Substitutions in a nanobody directed at a Paracoccaceae EAL domain-containing protein

The site on this EAL domain-containing protein from Paracoccaceae mixes small hydrophobic side chains with asparagines and a glutamate, spread over strands and loops. A binder must cover the nonpolar surface without leaving the polar groups short of hydrogen-bond partners. All structures and outcomes here are computed, each effect coming from a comparison of predicted interfaces rather than from measurement.

Target: MYSTEISPVVFNPANRVFEALVTFRENNDIERIPCSLRFPIDATPSQVIPALLRQAREKRKNNRILLVSRLDSATAPRAA

Starting nanobody: QVQLVESGGGLVQAGGSLRLSCAASGRIYSNKYMGWFRQAPGKEREFVAVVSLSGGSTDYAHSVKGRFTISRDNAKNTVYLQMNSLKPEDTAVYYCAVGPLAYLEEAYDYWGQGTQVTVSS

Here is the predicted structure of the unmutated complex.
Amino acid sequence: MYSTEISPVVFNPANRVFEALVTFRENNDIERIPCSLRFPIDATPSQVIPALLRQAREKRKNNRILLVSRLDSATAPRAA
Amino acid sequence: QVQLVESGGGLVQAGGSLRLSCAASGRIYSNKYMGWFRQAPGKEREFVAVVSLSGGSTDYAHSVKGRFTISRDNAKNTVYLQMNSLKPEDTAVYYCAVGPLAYLEEAYDYWGQGTQVTVSS
Repeated sequence: MYSTEISPVVFNPANRVFEALVTFRENNDIERIPCSLRFPIDATPSQVIPALLRQAREKRKNNRILLVSRLDSATAPRAA
Repeated sequence: QVQLVESGGGLVQAGGSLRLSCAASGRIYSNKYMGWFRQAPGKEREFVAVVSLSGGSTDYAHSVKGRFTISRDNAKNTVYLQMNSLKPEDTAVYYCAVGPLAYLEEAYDYWGQGTQVTVSS
């Protein structure tokens, strides 16, 4: 079972960003990704939500890449 | 990892004032927020106030705006909540928290144990 959920989008006037928490569920695995993006102050949810979801997917992809790199470094160092 | 310790709670008559403190130990990066939340008996926890650690900008829940002031000590990882003109409705356990987003409770990573504020009529 796979699902992606996004929290209500909230505007942060201090940093002029839209905030949301994106939750990825894969069977019993849950990954929650905090997202924020700068948009013009008149941006609509239909403009902002897809961008926040893209950011969440990129952050999740980067987290998984970093995990693989740490495992490679711990088991098979490449000094030369 | 961050440890948060709230203090300053207590019993006060309506119209009175209290100042809450939240001392953070450990490393907090400047791209984080420190906020106050509260939970009254039988109610869900709700946002009260927040300060940005990068720029010092603040915001408040509508129900406390004009009465409560959040501030920080620039030299320390300490945040204060000055609560004036207290009402019985402000009775709650007050929690300090740190996280990467300002308003979404679910995004806050570190929480204090809470301090009780009781406002008698």

Numbering is sequential along each chain, and all substitutions are in the binder. Initially, binder Y33 in CDR1 hydrogen-bonds to target N12 and N15. In CDR3, P100 rests on target P34, L101 on E19 and P34, Y103 on V10, N12 and P13, and L104 on E19 and A20. The backbones of binder A102 and Y103 hydrogen-bond to target E19. This design is the first running best.

1. Binding-wise, the S52K+P100R mutant is predicted to be impaired. Binder S52 in CDR2 had only grazed target N15, while P100 lay against target P34. The mutant has no reliable pose. Both new side chains are long and cationic, and losing proline may also loosen CDR3, but the effects cannot be separated.

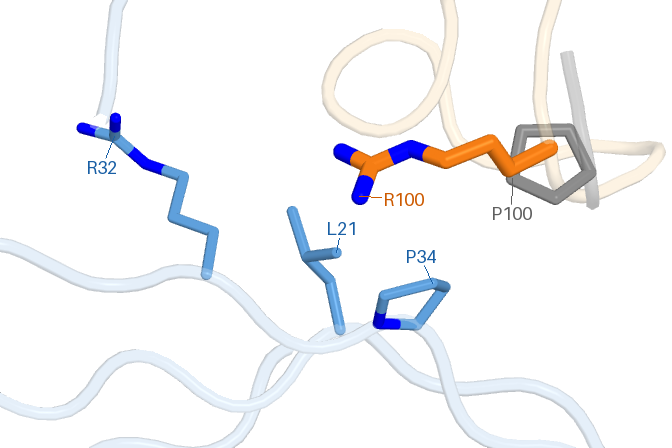
P100R near target L21, R32 and P34, with the old side chain gray, the new one orange and target residues blue. Throughout, dashed lines are the polar contacts of just the one model drawn; only those that persist from model to model count as bonds in the text.

2. Under Y33H+S57F, predicted affinity for the target goes down. No convincing placement emerges. The shorter histidine may miss the hydrogen bonds from binder Y33 to target N12 and N15, or phenylalanine may crowd target A14, which S57 in CDR2 merely brushed.

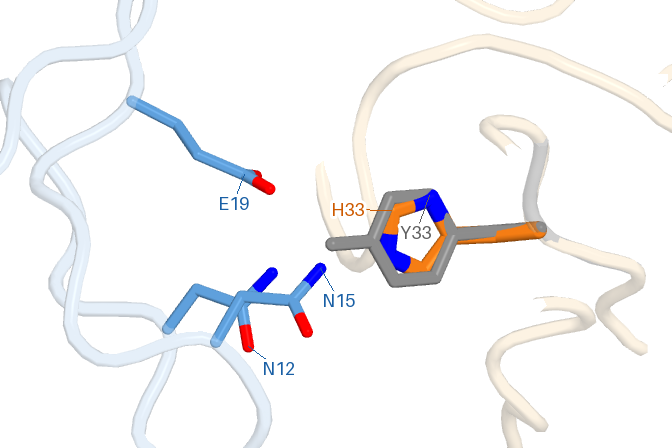
Y33H, laid onto the earlier design's pose, near target N12, N15 and E19.

3. The L101M+A102T mutant is modelled as a weaker binder than the running best. Its position on the target is uncertain. Flexible methionine may fit target E19 and P34 less well than leucine, and β-branched threonine may disturb the backbone hydrogen bond from position 102 to E19.

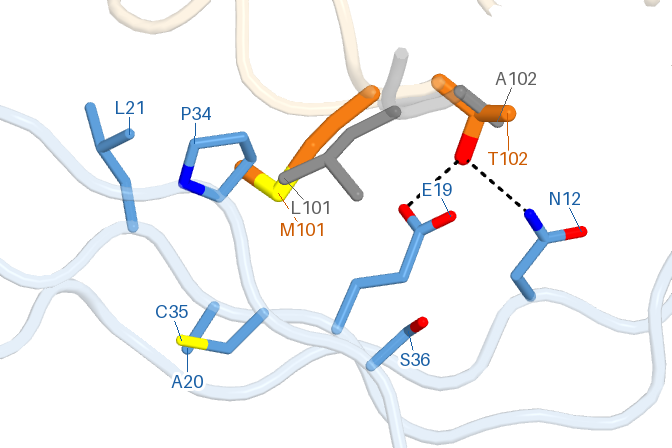
L101M+A102T near target E19, A20, L21 and P34.

4. Upon D59F, the complex is expected to form less readily. Binder D59 in CDR2 had no stable target contact, yet the mutant cannot be placed with confidence. Lost contacts do not explain this, although the ring may be too bulky here.

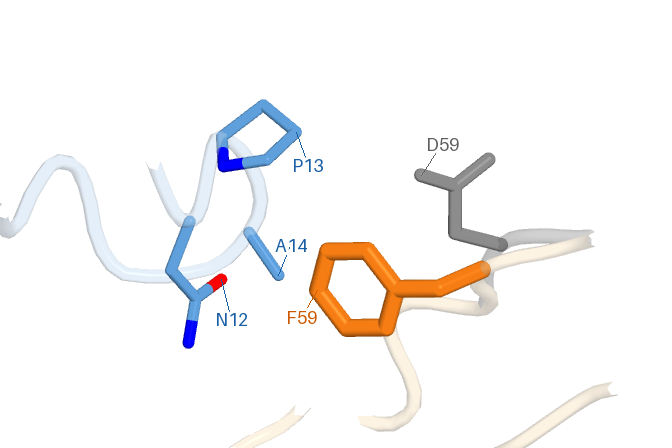
D59F, laid onto the earlier design's pose, near target N12, P13 and A14.

5. Versus the running best, S57A+L104F is predicted to bind about equally well. Binder A57 settles against target A14, and F104 extends its reach beyond E19 and A20 to target S7, V10 and L21. Binder E106 picks up target L21, while Y103 loses P13. The broader contact brings no net benefit, and the starting design is retained.

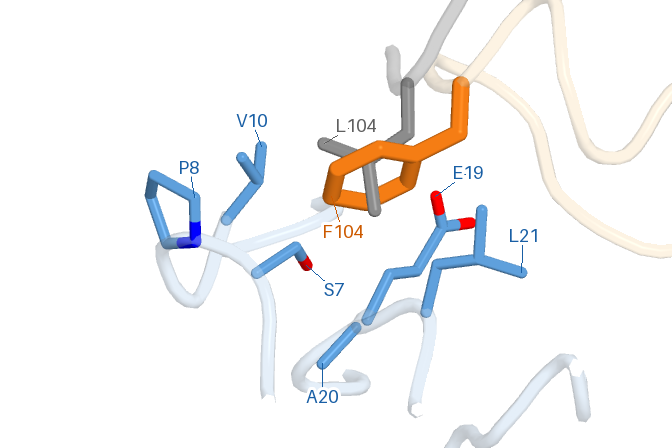
L104F near target S7, V10, E19, A20 and L21.

6. In terms of predicted binding, Y103G+L104D is a step backward from the running best. No dependable pose is found. Glycine removes the ring that covered target V10, N12 and P13, while aspartate replaces the leucine beside target E19, where like charges could repel.

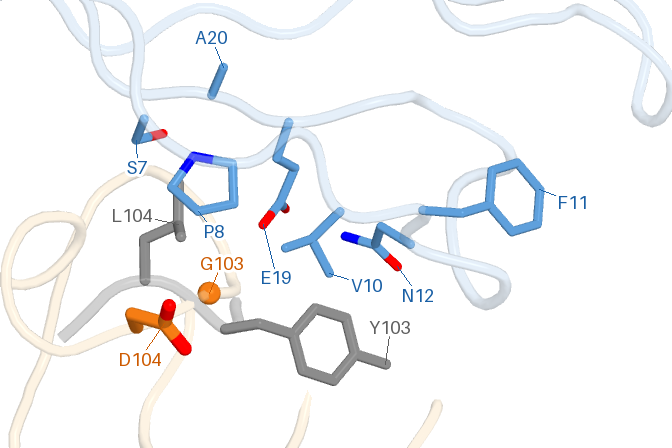
Y103G+L104D, laid onto the earlier design's pose, near target V10, N12, E19 and A20.

7. Binding-wise, the Y103L mutant is predicted to be greatly improved. Leucine keeps the contact with target N12 and the backbone hydrogen bond to E19, but gives up V10 and P13. Elsewhere, binder D59 now meets target P13, S57 hydrogen-bonds to the backbone of A14, and Y33 presses against N15. The smaller side chain appears to let CDR1 and CDR2 close on this target loop. Y103L becomes the running best.

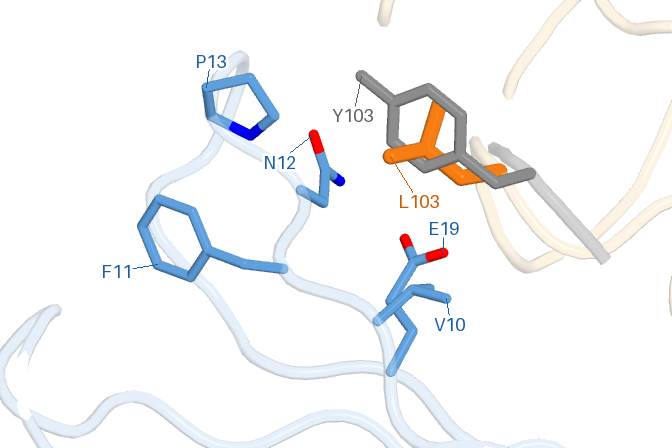
Y103L near target V10, N12, P13 and E19.

8. Under D59Q+E106W, computed affinity goes down sharply. Binder D59 had rested on target P13, and E106 in CDR3 had skimmed target L21. The mutant lacks a trustworthy pose. Both substitutions remove a negative charge and add bulk, and either could be responsible.

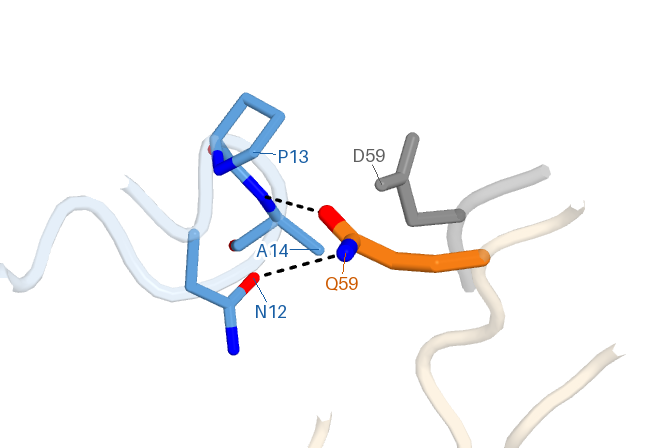
D59Q near target N12, P13 and A14.

9. Built from the running best, P100N+A107L is modelled as much the weaker binder. Its docking is unresolved. Asparagine replaces the rigid nonpolar ring that met target P34, and leucine enlarges a CDR3 residue that only just reached target L21. Either change might distort the loop.

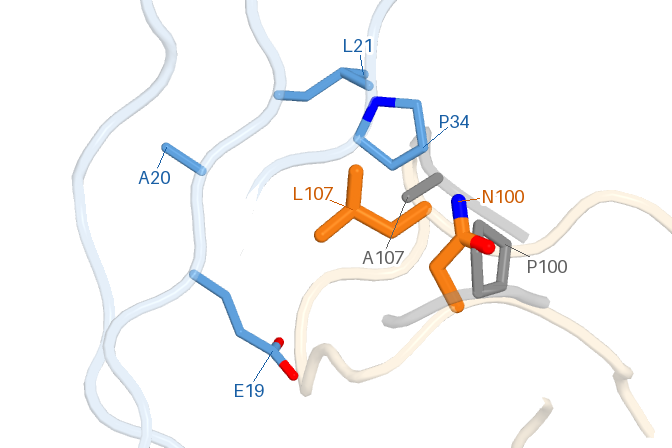
P100N+A107L, laid onto the earlier design's pose, near target E19, L21 and P34.

10. Upon D59F, now in the Y103L background, the complex is expected to form far less readily. Binder D59 lies against target P13 in this background, and phenylalanine again yields no credible pose. This supports the inference that an aromatic ring fits poorly beside that loop.

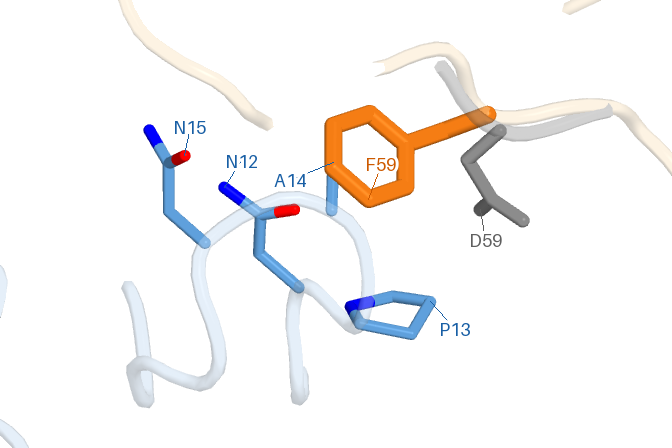
D59F, laid onto the earlier design's pose, near target N12, P13, A14 and N15.

11. Versus the running best, Y29R+L103V is predicted to be a far weaker binder. Position 29 in CDR1 makes no lasting target contact as either residue. Binder V103 retains target N12 and the backbone hydrogen bond to E19, and adds V10. The contacts do not account for the loss, and neither substitution is tested alone.

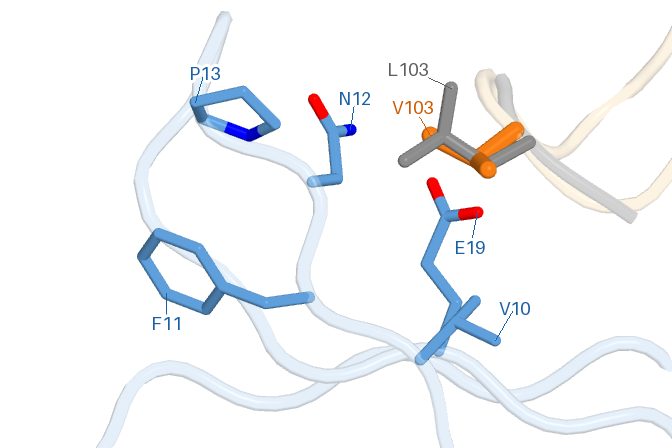
L103V near target V10, N12, P13 and E19.

12. In terms of modelled binding, L103Y+E106K is a step backward. Tyrosine reclaims target V10 and P13, while binder D59 loses P13, S57 its hydrogen bond to A14, and Y33 its packing against N15. Binder K106, like the glutamate, only grazes target L21. This reversal of the contacts gained in mutant 7 points to tyrosine, though the charge swap may contribute.

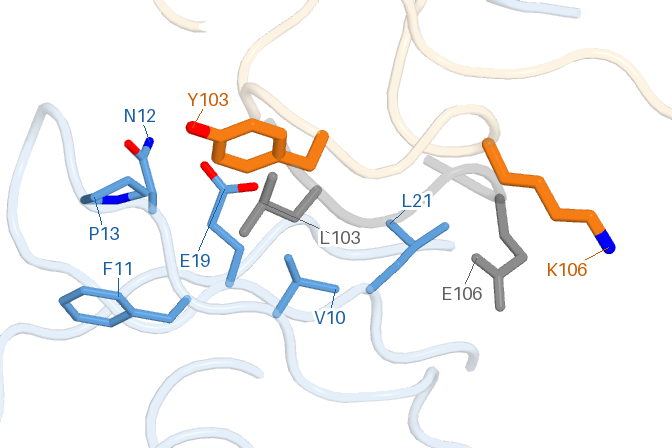
L103Y+E106K near target V10, N12, P13, E19 and L21.

13. Binding-wise, the S52Y+G55S mutant is predicted to be improved. Binder Y52 lies against target N15, which serine scarcely reached. Position 55, also in CDR2, has no persistent contact before or after, and S57 loses its hydrogen bond to target A14. A ring covering the asparagine amide is a plausible source of the gain, but it is not isolated. Both substitutions join Y103L in the running best.

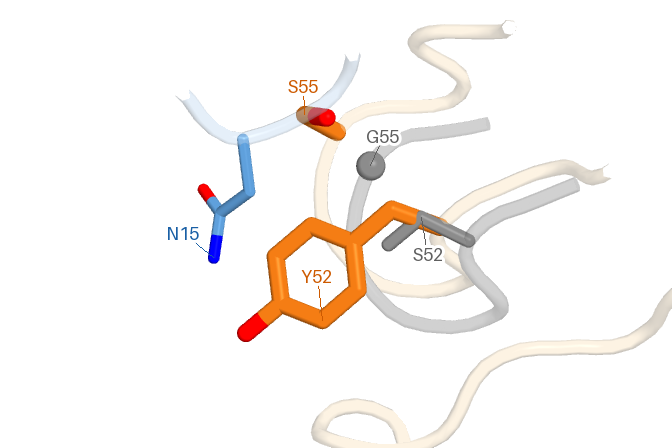
S52Y+G55S near target N15.

14. Under Y52S+L103Y, predicted affinity falls steeply. Binder S52 is left with a marginal contact to target N15, and a new hydrogen bond from S55 to N15 does not compensate. Binder Y103 again occupies target P13, while D59 loses P13 and A102 loses N12. The two reversions cannot be weighed separately.

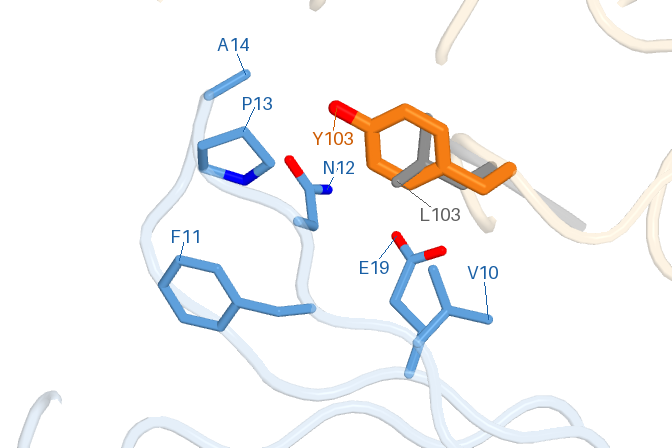
L103Y near target V10, N12, P13, A14 and E19.

15. The D59I+L104I mutant is modelled as a stronger binder than the running best. Binder I59 spans target N12, P13 and A14, where aspartate met only P13. Binder I104 touches target V10, E19 and A20, as leucine does by this stage, while A102 and L103 release N12. A compact nonpolar side chain may suit the proline and alanine better than a carboxylate or a bulky ring, although the gain belongs to the pair. Both substitutions are carried forward.

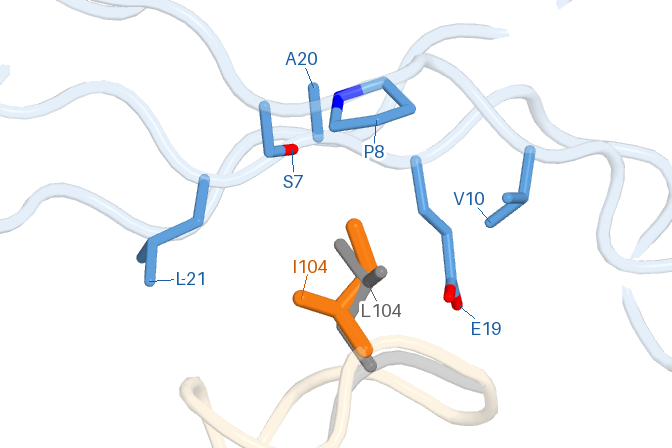
L104I near target V10, E19, A20 and L21.

16. Upon T58I+L103G, the complex is expected to form far less readily. Position 58 in CDR2 only skims target A14 as either residue. Binder G103 preserves the backbone hydrogen bond to target E19 but loses V10. Uncovering that valine is a likely cost, and glycine may also make CDR3 too flexible, though T58I could contribute.

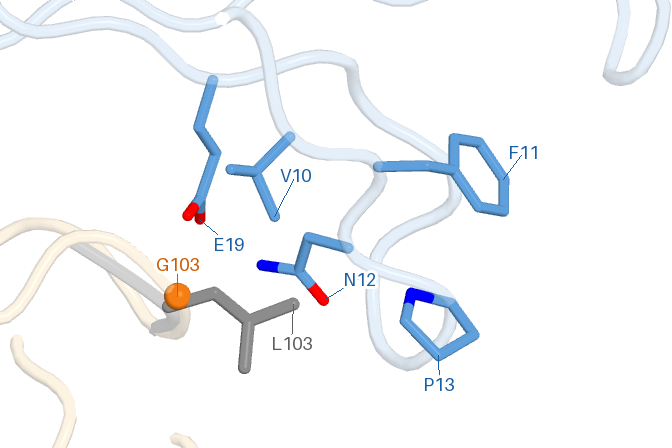
L103G near target V10, N12, P13 and E19.

The best design overall is mutant 15, which carries S52Y+G55S+D59I+Y103L+L104I. It has a confidently modelled interface and is predicted to bind far better than the starting nanobody.

Final nanobody: QVQLVESGGGLVQAGGSLRLSCAASGRIYSNKYMGWFRQAPGKEREFVAVVYLSSGSTIYAHSVKGRFTISRDNAKNTVYLQMNSLKPEDTAVYYCAVGPLALIEEAYDYWGQGTQVTVSS

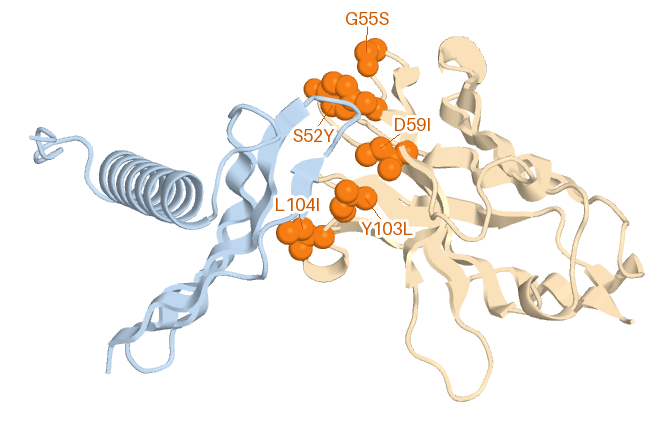
The final complex, with the target pale blue, the binder pale orange and side chains that differ from the start as orange spheres.

The predictions favor a binder that holds the target's strands with CDR3 while CDR1 and CDR2 close around its N12 to N15 stretch. In CDR3, they favor keeping P100 and L101 against target P34, and the backbone hydrogen bonds from positions 102 and 103 to target E19. Leucine at 103 is the only benefit shown in isolation, apparently because it offers nonpolar packing while leaving target P13 open to CDR2. Position 104 suits a hydrophobic residue over target V10, E19 and A20, with isoleucine in the best design. Around the target loop, the favored arrangement has binder Y33 hydrogen-bonding to N12 and N15, Y52 covering N15, a small residue at 57 against A14, and I59 across N12, P13 and A14.

The predictions most directly disfavor phenylalanine at binder position 59 and tyrosine at 103. On weaker evidence from paired substitutions, they also argue against shrinking 103 to valine or glycine, placing aspartate at 104 beside target E19, and replacing Y33 or P100. Broader contact alone does not reliably raise predicted affinity, and side chains that leave room for neighboring loops appear to matter more.